User: The target is a rhodanese-related sulfurtransferase from Verrucomicrobiota. Its site combines helices and loops, with both hydrophobic and charged side chains.

Target sequence: MIPRAAAQAALLLALAAAAAGLTWQFHPDRPALYLTAESADPDEISVADALALEKSRGVIWVDARSNSQFALAHIPGAIRLTDQEWSDLMFPFIKILDADDARRPLVIYCDAQKCAASKAVRNRLRYEVPIGDREVHVLHGGWPAWQAATASKKH

Starting nanobody: QVQLVESGGGSVQAGGSLRLSCAASGNTSNTVLYGWFRQAPGKEREGVAALLVAANLAYYADSVKGRFTVSLDNAKNTVYLQMNSLKPEDTALYYCAALTLNKAGFLLKPDTYDYWGQGTQVTVSA

Structure prediction before any mutation:
């Protein structure tokens, strides 16, 4: 048995583990932390919290779904705003925001739980439109979650 | 900081055309919004047109829709207002404005904008 070889192997393993741990800690795409951060998106709001927010401060609901989905059913009072129809929908939307003295938070929803469309609309509002510091949220679970939460309230 | 200098104003008969230019200088890379405004004697300054820079989308006052066109030449940092089918009621001092900070406001409200040019006179005779 060679004690030096075992000690060198242990040191190499410790250095590799430290390097792997440091790489993992600072890796921009580390899956576990990224998945946790994605589920903890500061802009994402549950249906329960969005309904509570609506009761306390009011909400402007923003429907990022297709025109046919909106026409079939939508959150009462929701305003359509989609990335695909931005040039047609944005200016009427800005006028509504300007008229809203209460500066109600925006809650954007789409048709799926992980809706890229809602996040695309959020990003365009923040970087292309003069909304100032108005709160913008994305509805967790989208339209289906809202339907489930509000359908239980019907008689 | 952004500096704005308008040019291209002048006198024209009704039905004529003019193109105004607004040369932007300074730190223009963060500009979100350009606007064109006008002020006739004895009237308040009013919004004419605005351009959302990132989307390259223009918004117009109802009084000028179909007659005026706003555009941006990024290479020259110059905003244009093409004014066609001019009417005597278009007579005014025309201003260029810019917003480089994301603050709340409507595109045709003067209070939305932080930076202003000196203005260029447009006179349309009957």
């Amino acid at each position: 048995m060679i004690p030096r070889a075992a000690a060198q192997a242990a040191l190499l393993l410790a250095l590799a583990a430290a390097a792997a741990g440091l790489t993992w800690q600072f890796h921009p795409d580390r899956p576990a932390l990224y998945l946790t951060a994605e589920s903890a998106d500061p802009d994402e709001i549950s249906v329960a919290d969005a309904l509570a927010l609506e009761k306390s401060r009011g909400v402007i609901w923003v429907d990022a779904r297709s025109n046919s989905q909106f026409a079939l059913a939508h959150i009462p009072g929701a305003i359509r705003l989609t990335d695909q129809e931005w040039s047609d929908l944005m200016f009427p939307f800005i006028k509504i925001l300007d008229a809203d003295d209460a500066r109600r938070p925006l809650v954007i929803y789409c048709d799926a739980q992980k809706c890229a469309a809602s996040k695309a609309v959020r990003n365009r509002l923040r970087y292309e439109v003069p909304i100032g510091d108005r709160e913008v949220h994305v509805l967790h679970g989208g339209w289906p979650a809202w339907q489930a939460a509000t359908a239980s309230k019907k008689h | 900081q952004v500096q704005l200098v308008e040019s291209g104003g002048g006198s024209v008969q009704a039905g004529g055309s003019l193109r105004l230019s607004c040369a932007a200088s300074g730190n223009t890379s963060n500009t979100v919004l350009y606007g064109w405004f006008r002020q006739a004697p004895g009237k308040e300054r009013e919004g004419v047109a605005a351009l959302l820079v990132a989307a390259n989308l223009a918004y117009y006052a109802d009084s000028v829709k179909g007659r005026f066109t706003v555009s941006l030449d990024n290479a020259k940092n110059t905003v244009y207002l093409q004014m066609n089918s001019l009417k005597p009621e278009d007579t005014a001092l025309y201003y260029c404005a810019a917003l480089t900070l994301n603050k709340a406001g409507f595109l045709l409200k003067p209070d939305t904008y932080d930076y202003w040019g000196q203005g260029t006179q447009v006179t349309v005779s009957a």

How should I read the comparisons?

Model: All structures and outcomes here come from computation, not from experiment. Each candidate is made from the best design so far and compared with it. Mutations are always in the nanobody, and numbering runs sequentially along each chain, without an antibody scheme.

User: What does tryptophan in place of Asn102 do? This CDR3 asparagine hydrogen-bonds to the target backbone at Arg126 and Ile131.

Model: Predicted affinity is far lower, and no reliable pose emerges. The bulky indole probably cannot reproduce the small amide's hydrogen bonds.

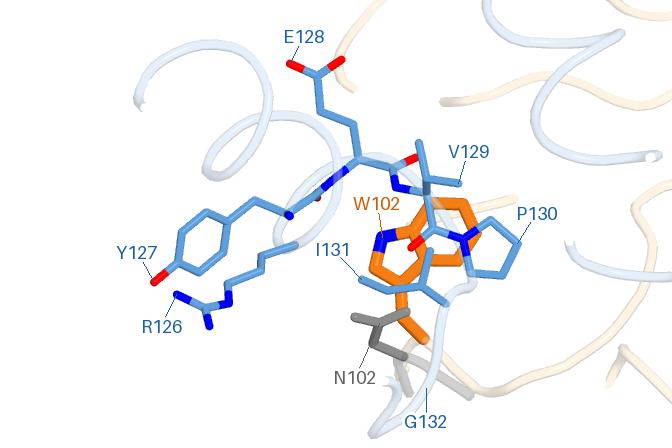
Tryptophan (orange) in place of Asn102 (gray), overlaid on the earlier pose, with target residues including Arg126 and Ile131 in blue. In every panel, a dashed line is a polar contact in that particular model; a bond that most other predictions lack is treated as absent in the text.

User: And arginine in place of Lys109, the CDR3 residue that forms a salt bridge with target Asp98?

Model: It is predicted to diminish binding sharply, leaving the nanobody's placement uncertain. The charge is unchanged, so lysine's shape may matter too.

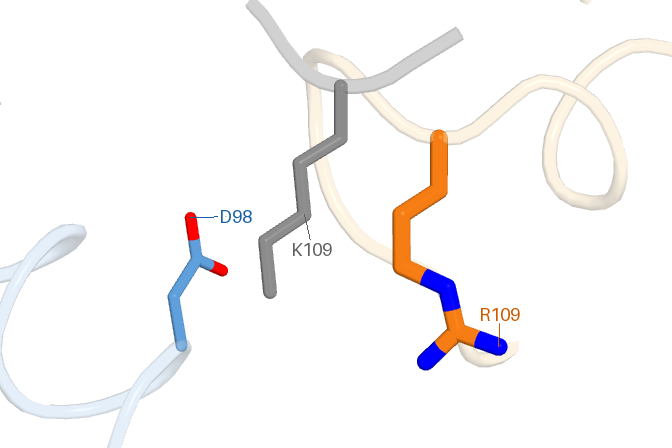
Arginine in place of Lys109, beside target Asp98.

User: What about tyrosine in place of Gly105 with isoleucine in place of Leu107, both in CDR3? The glycine shares a backbone hydrogen bond with target Pro130, and the leucine rests against target Phe91 and Ile94.

Model: This candidate has much lower predicted affinity and no dependable pose. Tyrosine might distort the turn, or isoleucine might fit the helix poorly, but their effects cannot be separated.

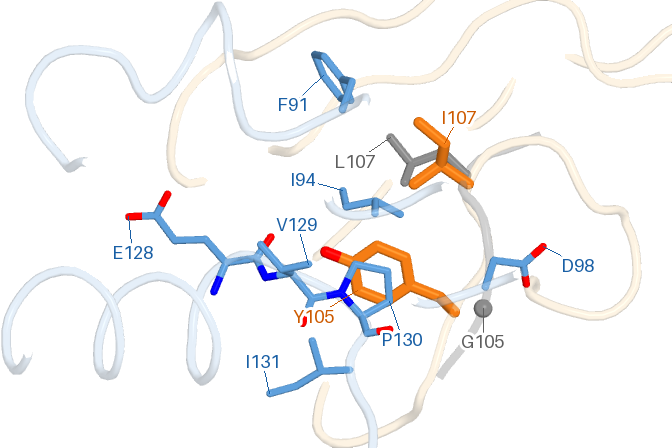
Tyrosine in place of Gly105 and isoleucine in place of Leu107, near target Phe91, Ile94 and Pro130.

User: Suppose we have threonine in place of Val32 in CDR1 and glutamate in place of Ala55 in CDR2. Both original residues graze target Glu128, and the alanine also brushes target Trp86 and Arg124.

Model: The pair is predicted to diminish binding greatly, and its contacts are unresolved. Repulsion between the new glutamate and target Glu128 is one possible cause.

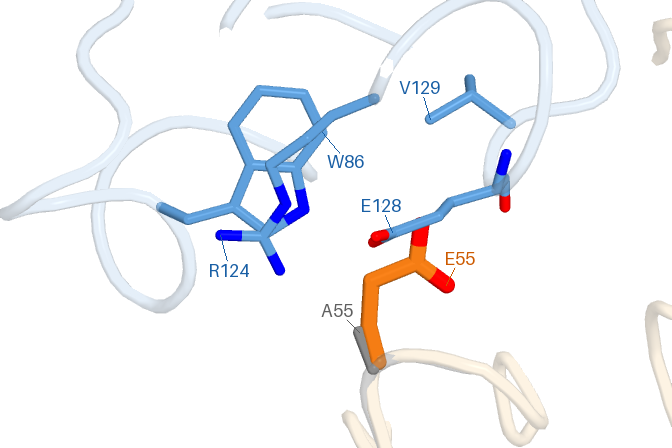
Glutamate in place of Ala55, with target Trp86, Arg124 and Glu128.

User: How about isoleucine in place of that same Ala55, plus isoleucine in place of Leu57, which lies against target Ser87 and Phe91?

Model: Predicted affinity is far lower, with no trustworthy model of the complex. Branching close to the backbone may crowd CDR2 at either position.

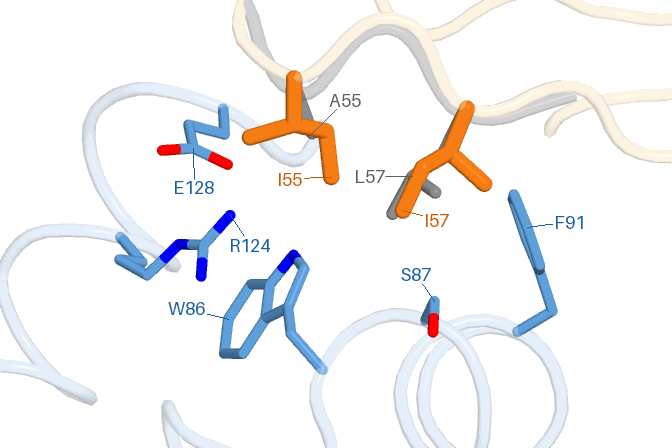
Isoleucine in place of both Ala55 and Leu57, near target Trp86, Ser87 and Phe91.

User: What if glycine in place of Leu57 is the only mutation?

Model: That is predicted to diminish binding severely. No clear pose forms, plausibly because glycine has no side chain to cover target Ser87 and Phe91.

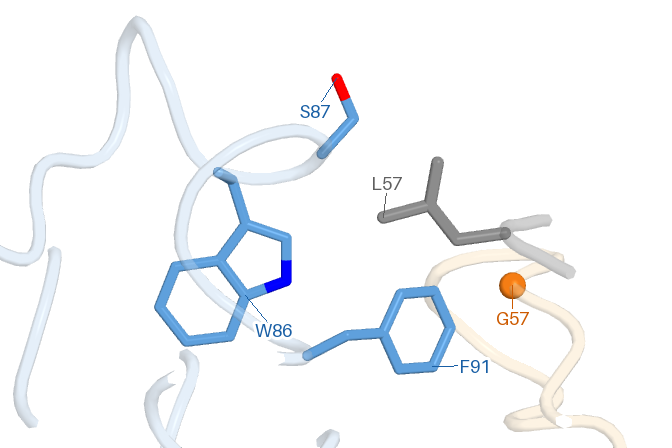
Glycine in place of Leu57, with target Trp86, Ser87 and Phe91.

User: In CDR3, Asn102 and Gly105 both hydrogen-bond to the target backbone. What happens with arginine in place of Asn102 and aspartate in place of Gly105?

Model: Predicted affinity is much lower, and the binding geometry is uncertain. Either larger, charged residue could prevent the close approach those bonds need.

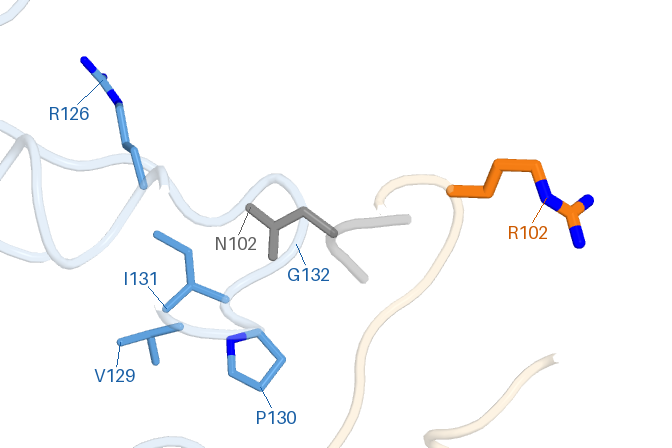
Arginine in place of Asn102, near target Arg126, Pro130 and Ile131.

User: Consider valine in place of Ala104, a CDR3 residue in faint contact with target Arg103, Pro130, Ile131 and Gly132.

Model: The mutation is predicted to diminish binding strongly, with no convincing pose. Such light contacts do not explain the loss, though the turn may have little room for branching.

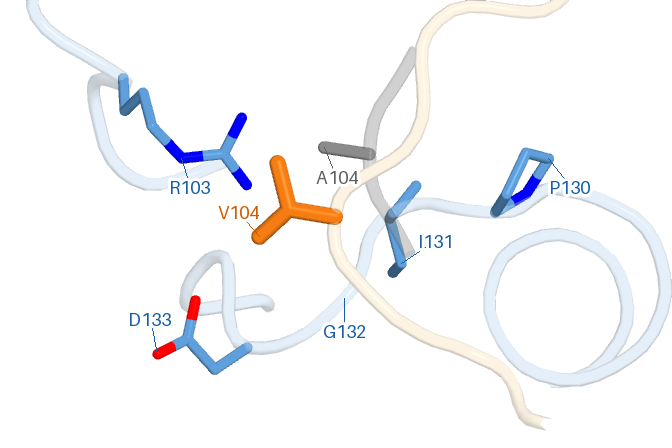
Valine in place of Ala104, beside target Arg103 and Pro130 through Asp133.

User: And glycine in place of both Lys103 and Ala104? Like the alanine, the lysine only skims target Pro130 through Gly132.

Model: Here predicted affinity is far lower, and the nanobody cannot be placed reliably. A run of glycines might make CDR3 too flexible.

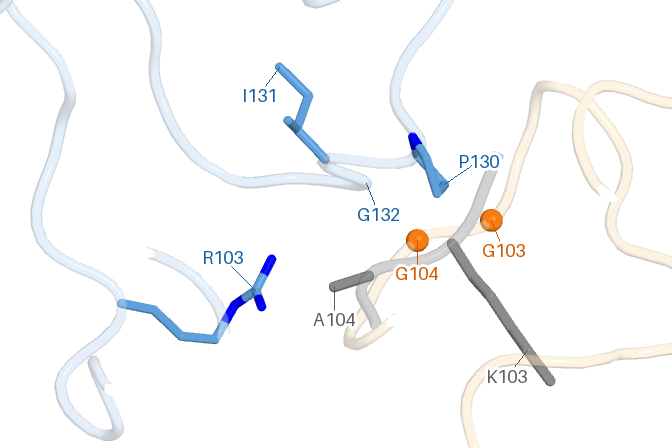
Glycine in place of both Lys103 and Ala104, with target Arg103 and Pro130 through Gly132.

User: What about arginine in place of Tyr59 with histidine in place of Gly105? The CDR2 tyrosine leans on target Phe91, while the glycine bonds to target Pro130.

Model: Together they are predicted to diminish binding greatly, and no firm pose results. Lost aromatic packing, a strained CDR3 turn, or both could be responsible.

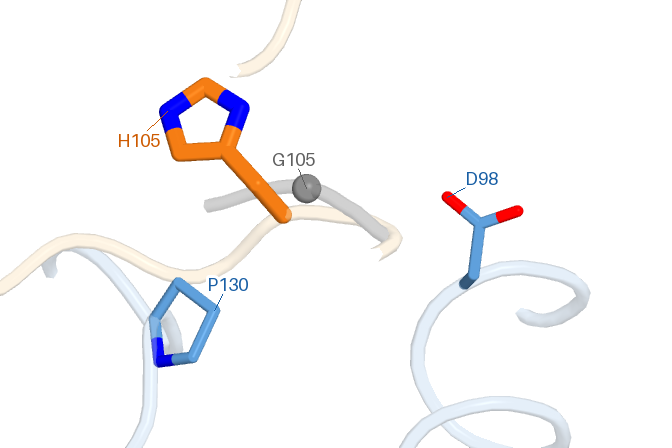
Histidine in place of Gly105, near target Asp98 and Pro130.

User: How does tyrosine in place of Lys109 fare, at the salt bridge to target Asp98?

Model: Predicted affinity is much lower, without a credible pose. Since arginine also does poorly, the position seems to favor lysine's slender shape along with its charge. The starting nanobody remains the best design so far.

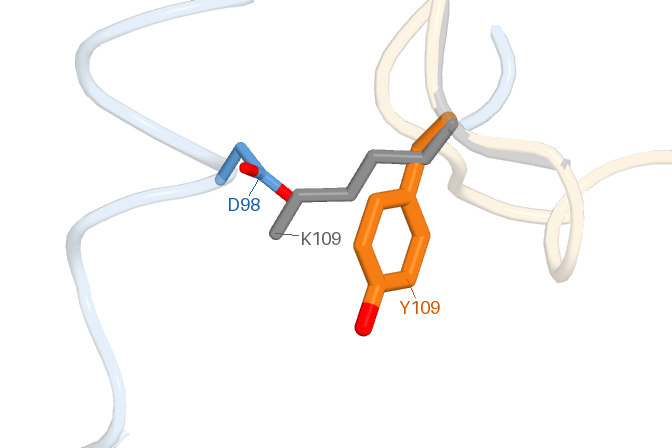
Tyrosine in place of Lys109, beside target Asp98.

User: Take serine in place of Lys103 with lysine in place of Phe106. In CDR3, Lys103 skims target Pro130 through Gly132, and Phe106 lies against target Ile94, Lys95 and Asp98.

Model: Predicted affinity is higher, making this the best design so far. Ser103 keeps the same light contacts. Lys106 rests against target Asp98, hydrogen-bonds to its backbone and forms a salt bridge with target Asp101. Elsewhere, nanobody Leu52 and Ala55 now meet target Met90, and nanobody Leu99 meets target Pro130. A positive charge likely suits this acidic patch, although neither mutation can take the credit alone.

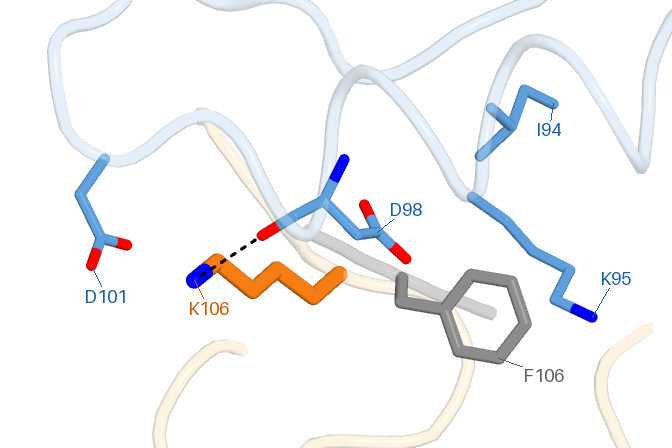
Lysine in place of Phe106, with target Ile94, Lys95, Asp98 and Asp101.

User: With those carried forward, what does phenylalanine in place of Leu52 do? This CDR2 leucine contacts target Met90 and Phe91.

Model: It is predicted to boost binding and joins the best design so far. The ring keeps those partners and reaches target Ile94 and Val129, probably filling the hydrophobic space between helix and loop more fully. Nanobody Val32 gains packing against target Glu128, and nanobody Ser103 gains a backbone hydrogen bond with target Gly132, while nanobody Ala55 loses its packing against target Met90.

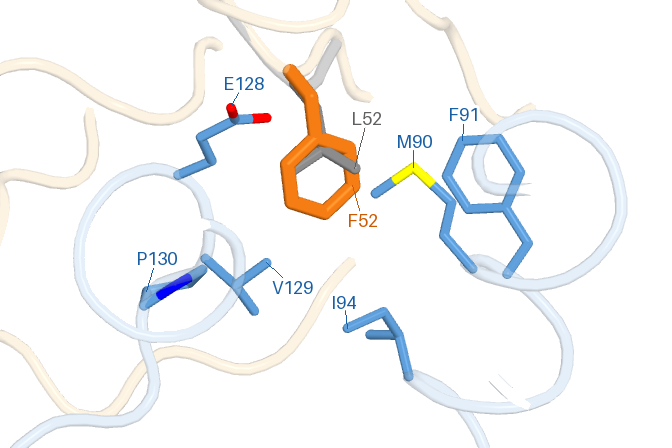
Phenylalanine in place of Leu52, among target Met90, Phe91, Ile94 and Val129.

User: What about arginine in place of Leu101, which in this design's CDR3 sits against target Tyr127?

Model: Predicted affinity is far lower. Arginine finds no lasting partner, nanobody Val32 loses its packing against target Pro130, and the backbone bonds from nanobody Ser103 and Gly105 disappear. Leucine's hydrophobic contact may help hold CDR3 in position.

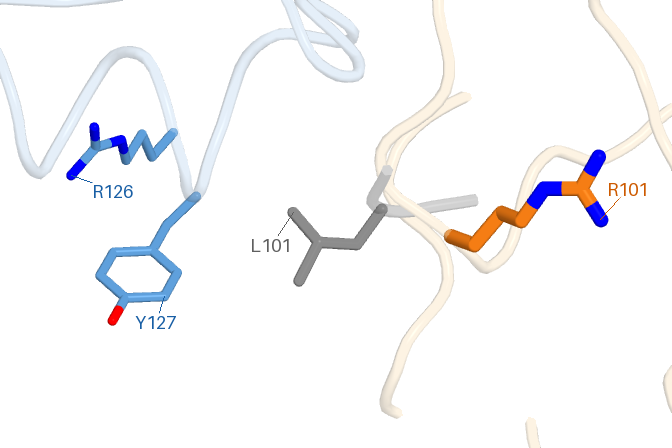
Arginine in place of Leu101, beside target Arg126 and Tyr127.

User: And threonine in place of Ser103, whose backbone bonds to target Gly132?

Model: This is predicted to diminish binding sharply. Threonine only brushes target Pro130 and Gly132, and nanobody Val32 and Leu99 lose their packing. Nanobody Phe52 gains contact with target Pro130, and nanobody Asn102 bonds to the target backbone at Arg126 and Val129, but these do not compensate. The branched side chain may shift the loop.

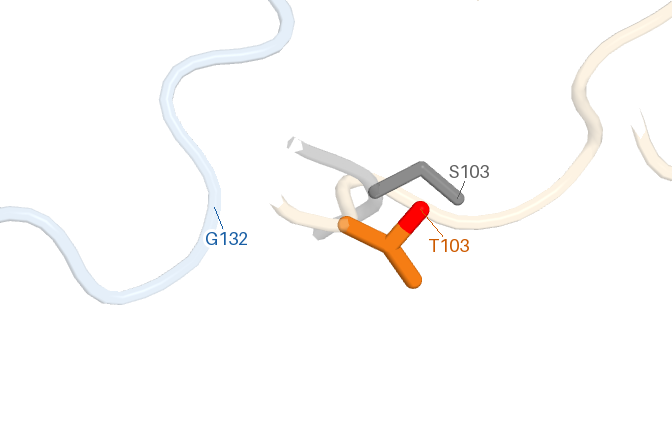
Threonine in place of Ser103, beside target Gly132.

User: What happens with asparagine in place of Ala54, a CDR2 residue nestled against target Glu128?

Model: Predicted affinity is lower. Asparagine touches the same glutamate, so the contacts do not explain the difference.

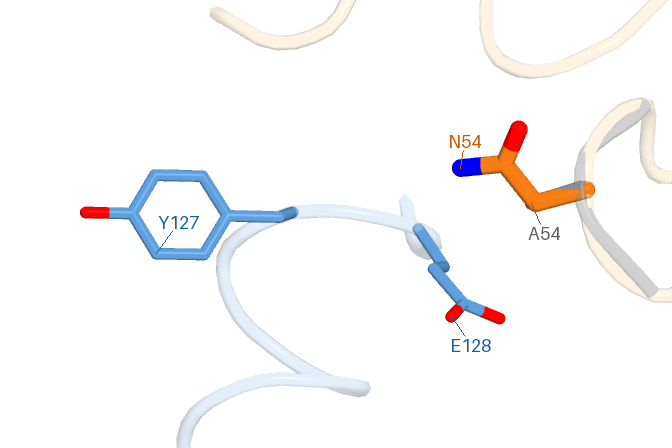
Asparagine in place of Ala54, with target Tyr127 and Glu128.

User: How about alanine in place of Leu33 with aspartate in place of Ser103? The CDR1 leucine grazes target Pro130, and the serine bonds to target Gly132.

Model: The combination is predicted to diminish binding severely, with no reliable pose. Removing leucine could weaken support for the loops, or aspartate could sit poorly near backbone carbonyls.

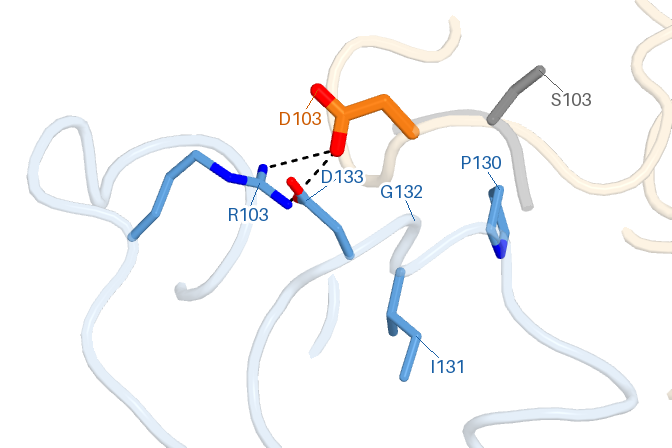
Aspartate in place of Ser103, near target Arg103, Gly132 and Asp133.

User: And asparagine in place of Phe52, whose ring contacts target Met90, Phe91, Ile94 and Val129?

Model: Predicted affinity is much lower, and the pose is uncertain. Phenylalanine outranks both leucine and asparagine here, suggesting that this patch rewards hydrophobic bulk.

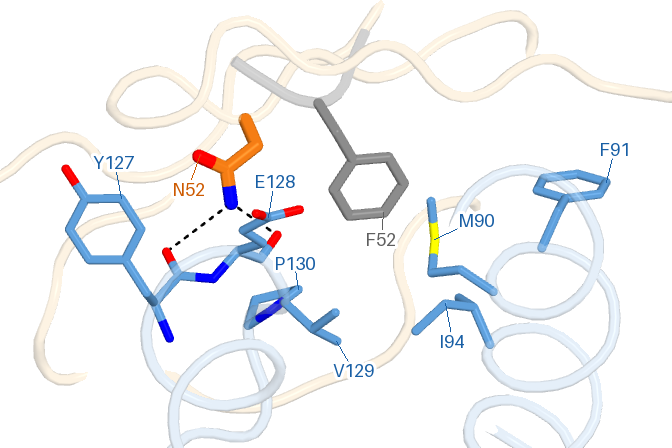
Asparagine in place of Phe52, among target Met90, Phe91, Ile94 and Val129.

User: Which design is best overall?

Model: It has phenylalanine in place of Leu52, serine in place of Lys103 and lysine in place of Phe106. Its predicted affinity is far higher than the starting nanobody's, and its interface is modelled with moderate confidence.

Final sequence: QVQLVESGGGSVQAGGSLRLSCAASGNTSNTVLYGWFRQAPGKEREGVAALFVAANLAYYADSVKGRFTVSLDNAKNTVYLQMNSLKPEDTALYYCAALTLNSAGKLLKPDTYDYWGQGTQVTVSA

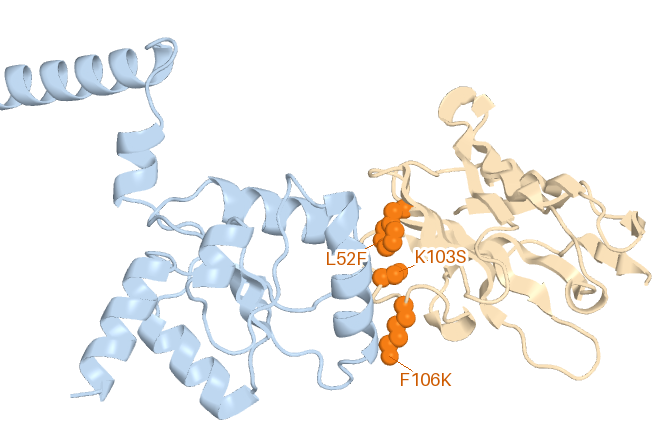
The final complex, with the target pale blue, the nanobody pale orange and the mutated side chains as orange spheres.

User: What does this target want from a binder?

Model: The predictions favor hydrophobic cover around target Met90 and Phe91, supplied by an aromatic ring at nanobody position 52 alongside Leu57 and Tyr59. Nanobody Val32, Leu99 and Leu101 add nonpolar packing along target Tyr127 through Pro130, with a small alanine at nanobody position 54.

In CDR3, they favor compact Ser103, Ala104 and Gly105, a stretch that pairs backbone to backbone with target Gly132 and Pro130. Nanobody Lys106 faces acidic target Asp98 and Asp101, and nanobody Leu107 bonds to that Asp98 through its backbone. Nanobody Asn102 and Lys109 are not among the main final contacts, but replacing either in the starting design greatly lowers predicted affinity.

The predictions argue against stripping hydrophobic contacts or making them polar, and against adding branching or extra glycines to the CDR3 turn. Even conservative mutations, such as threonine in place of Ser103, can carry a large predicted cost.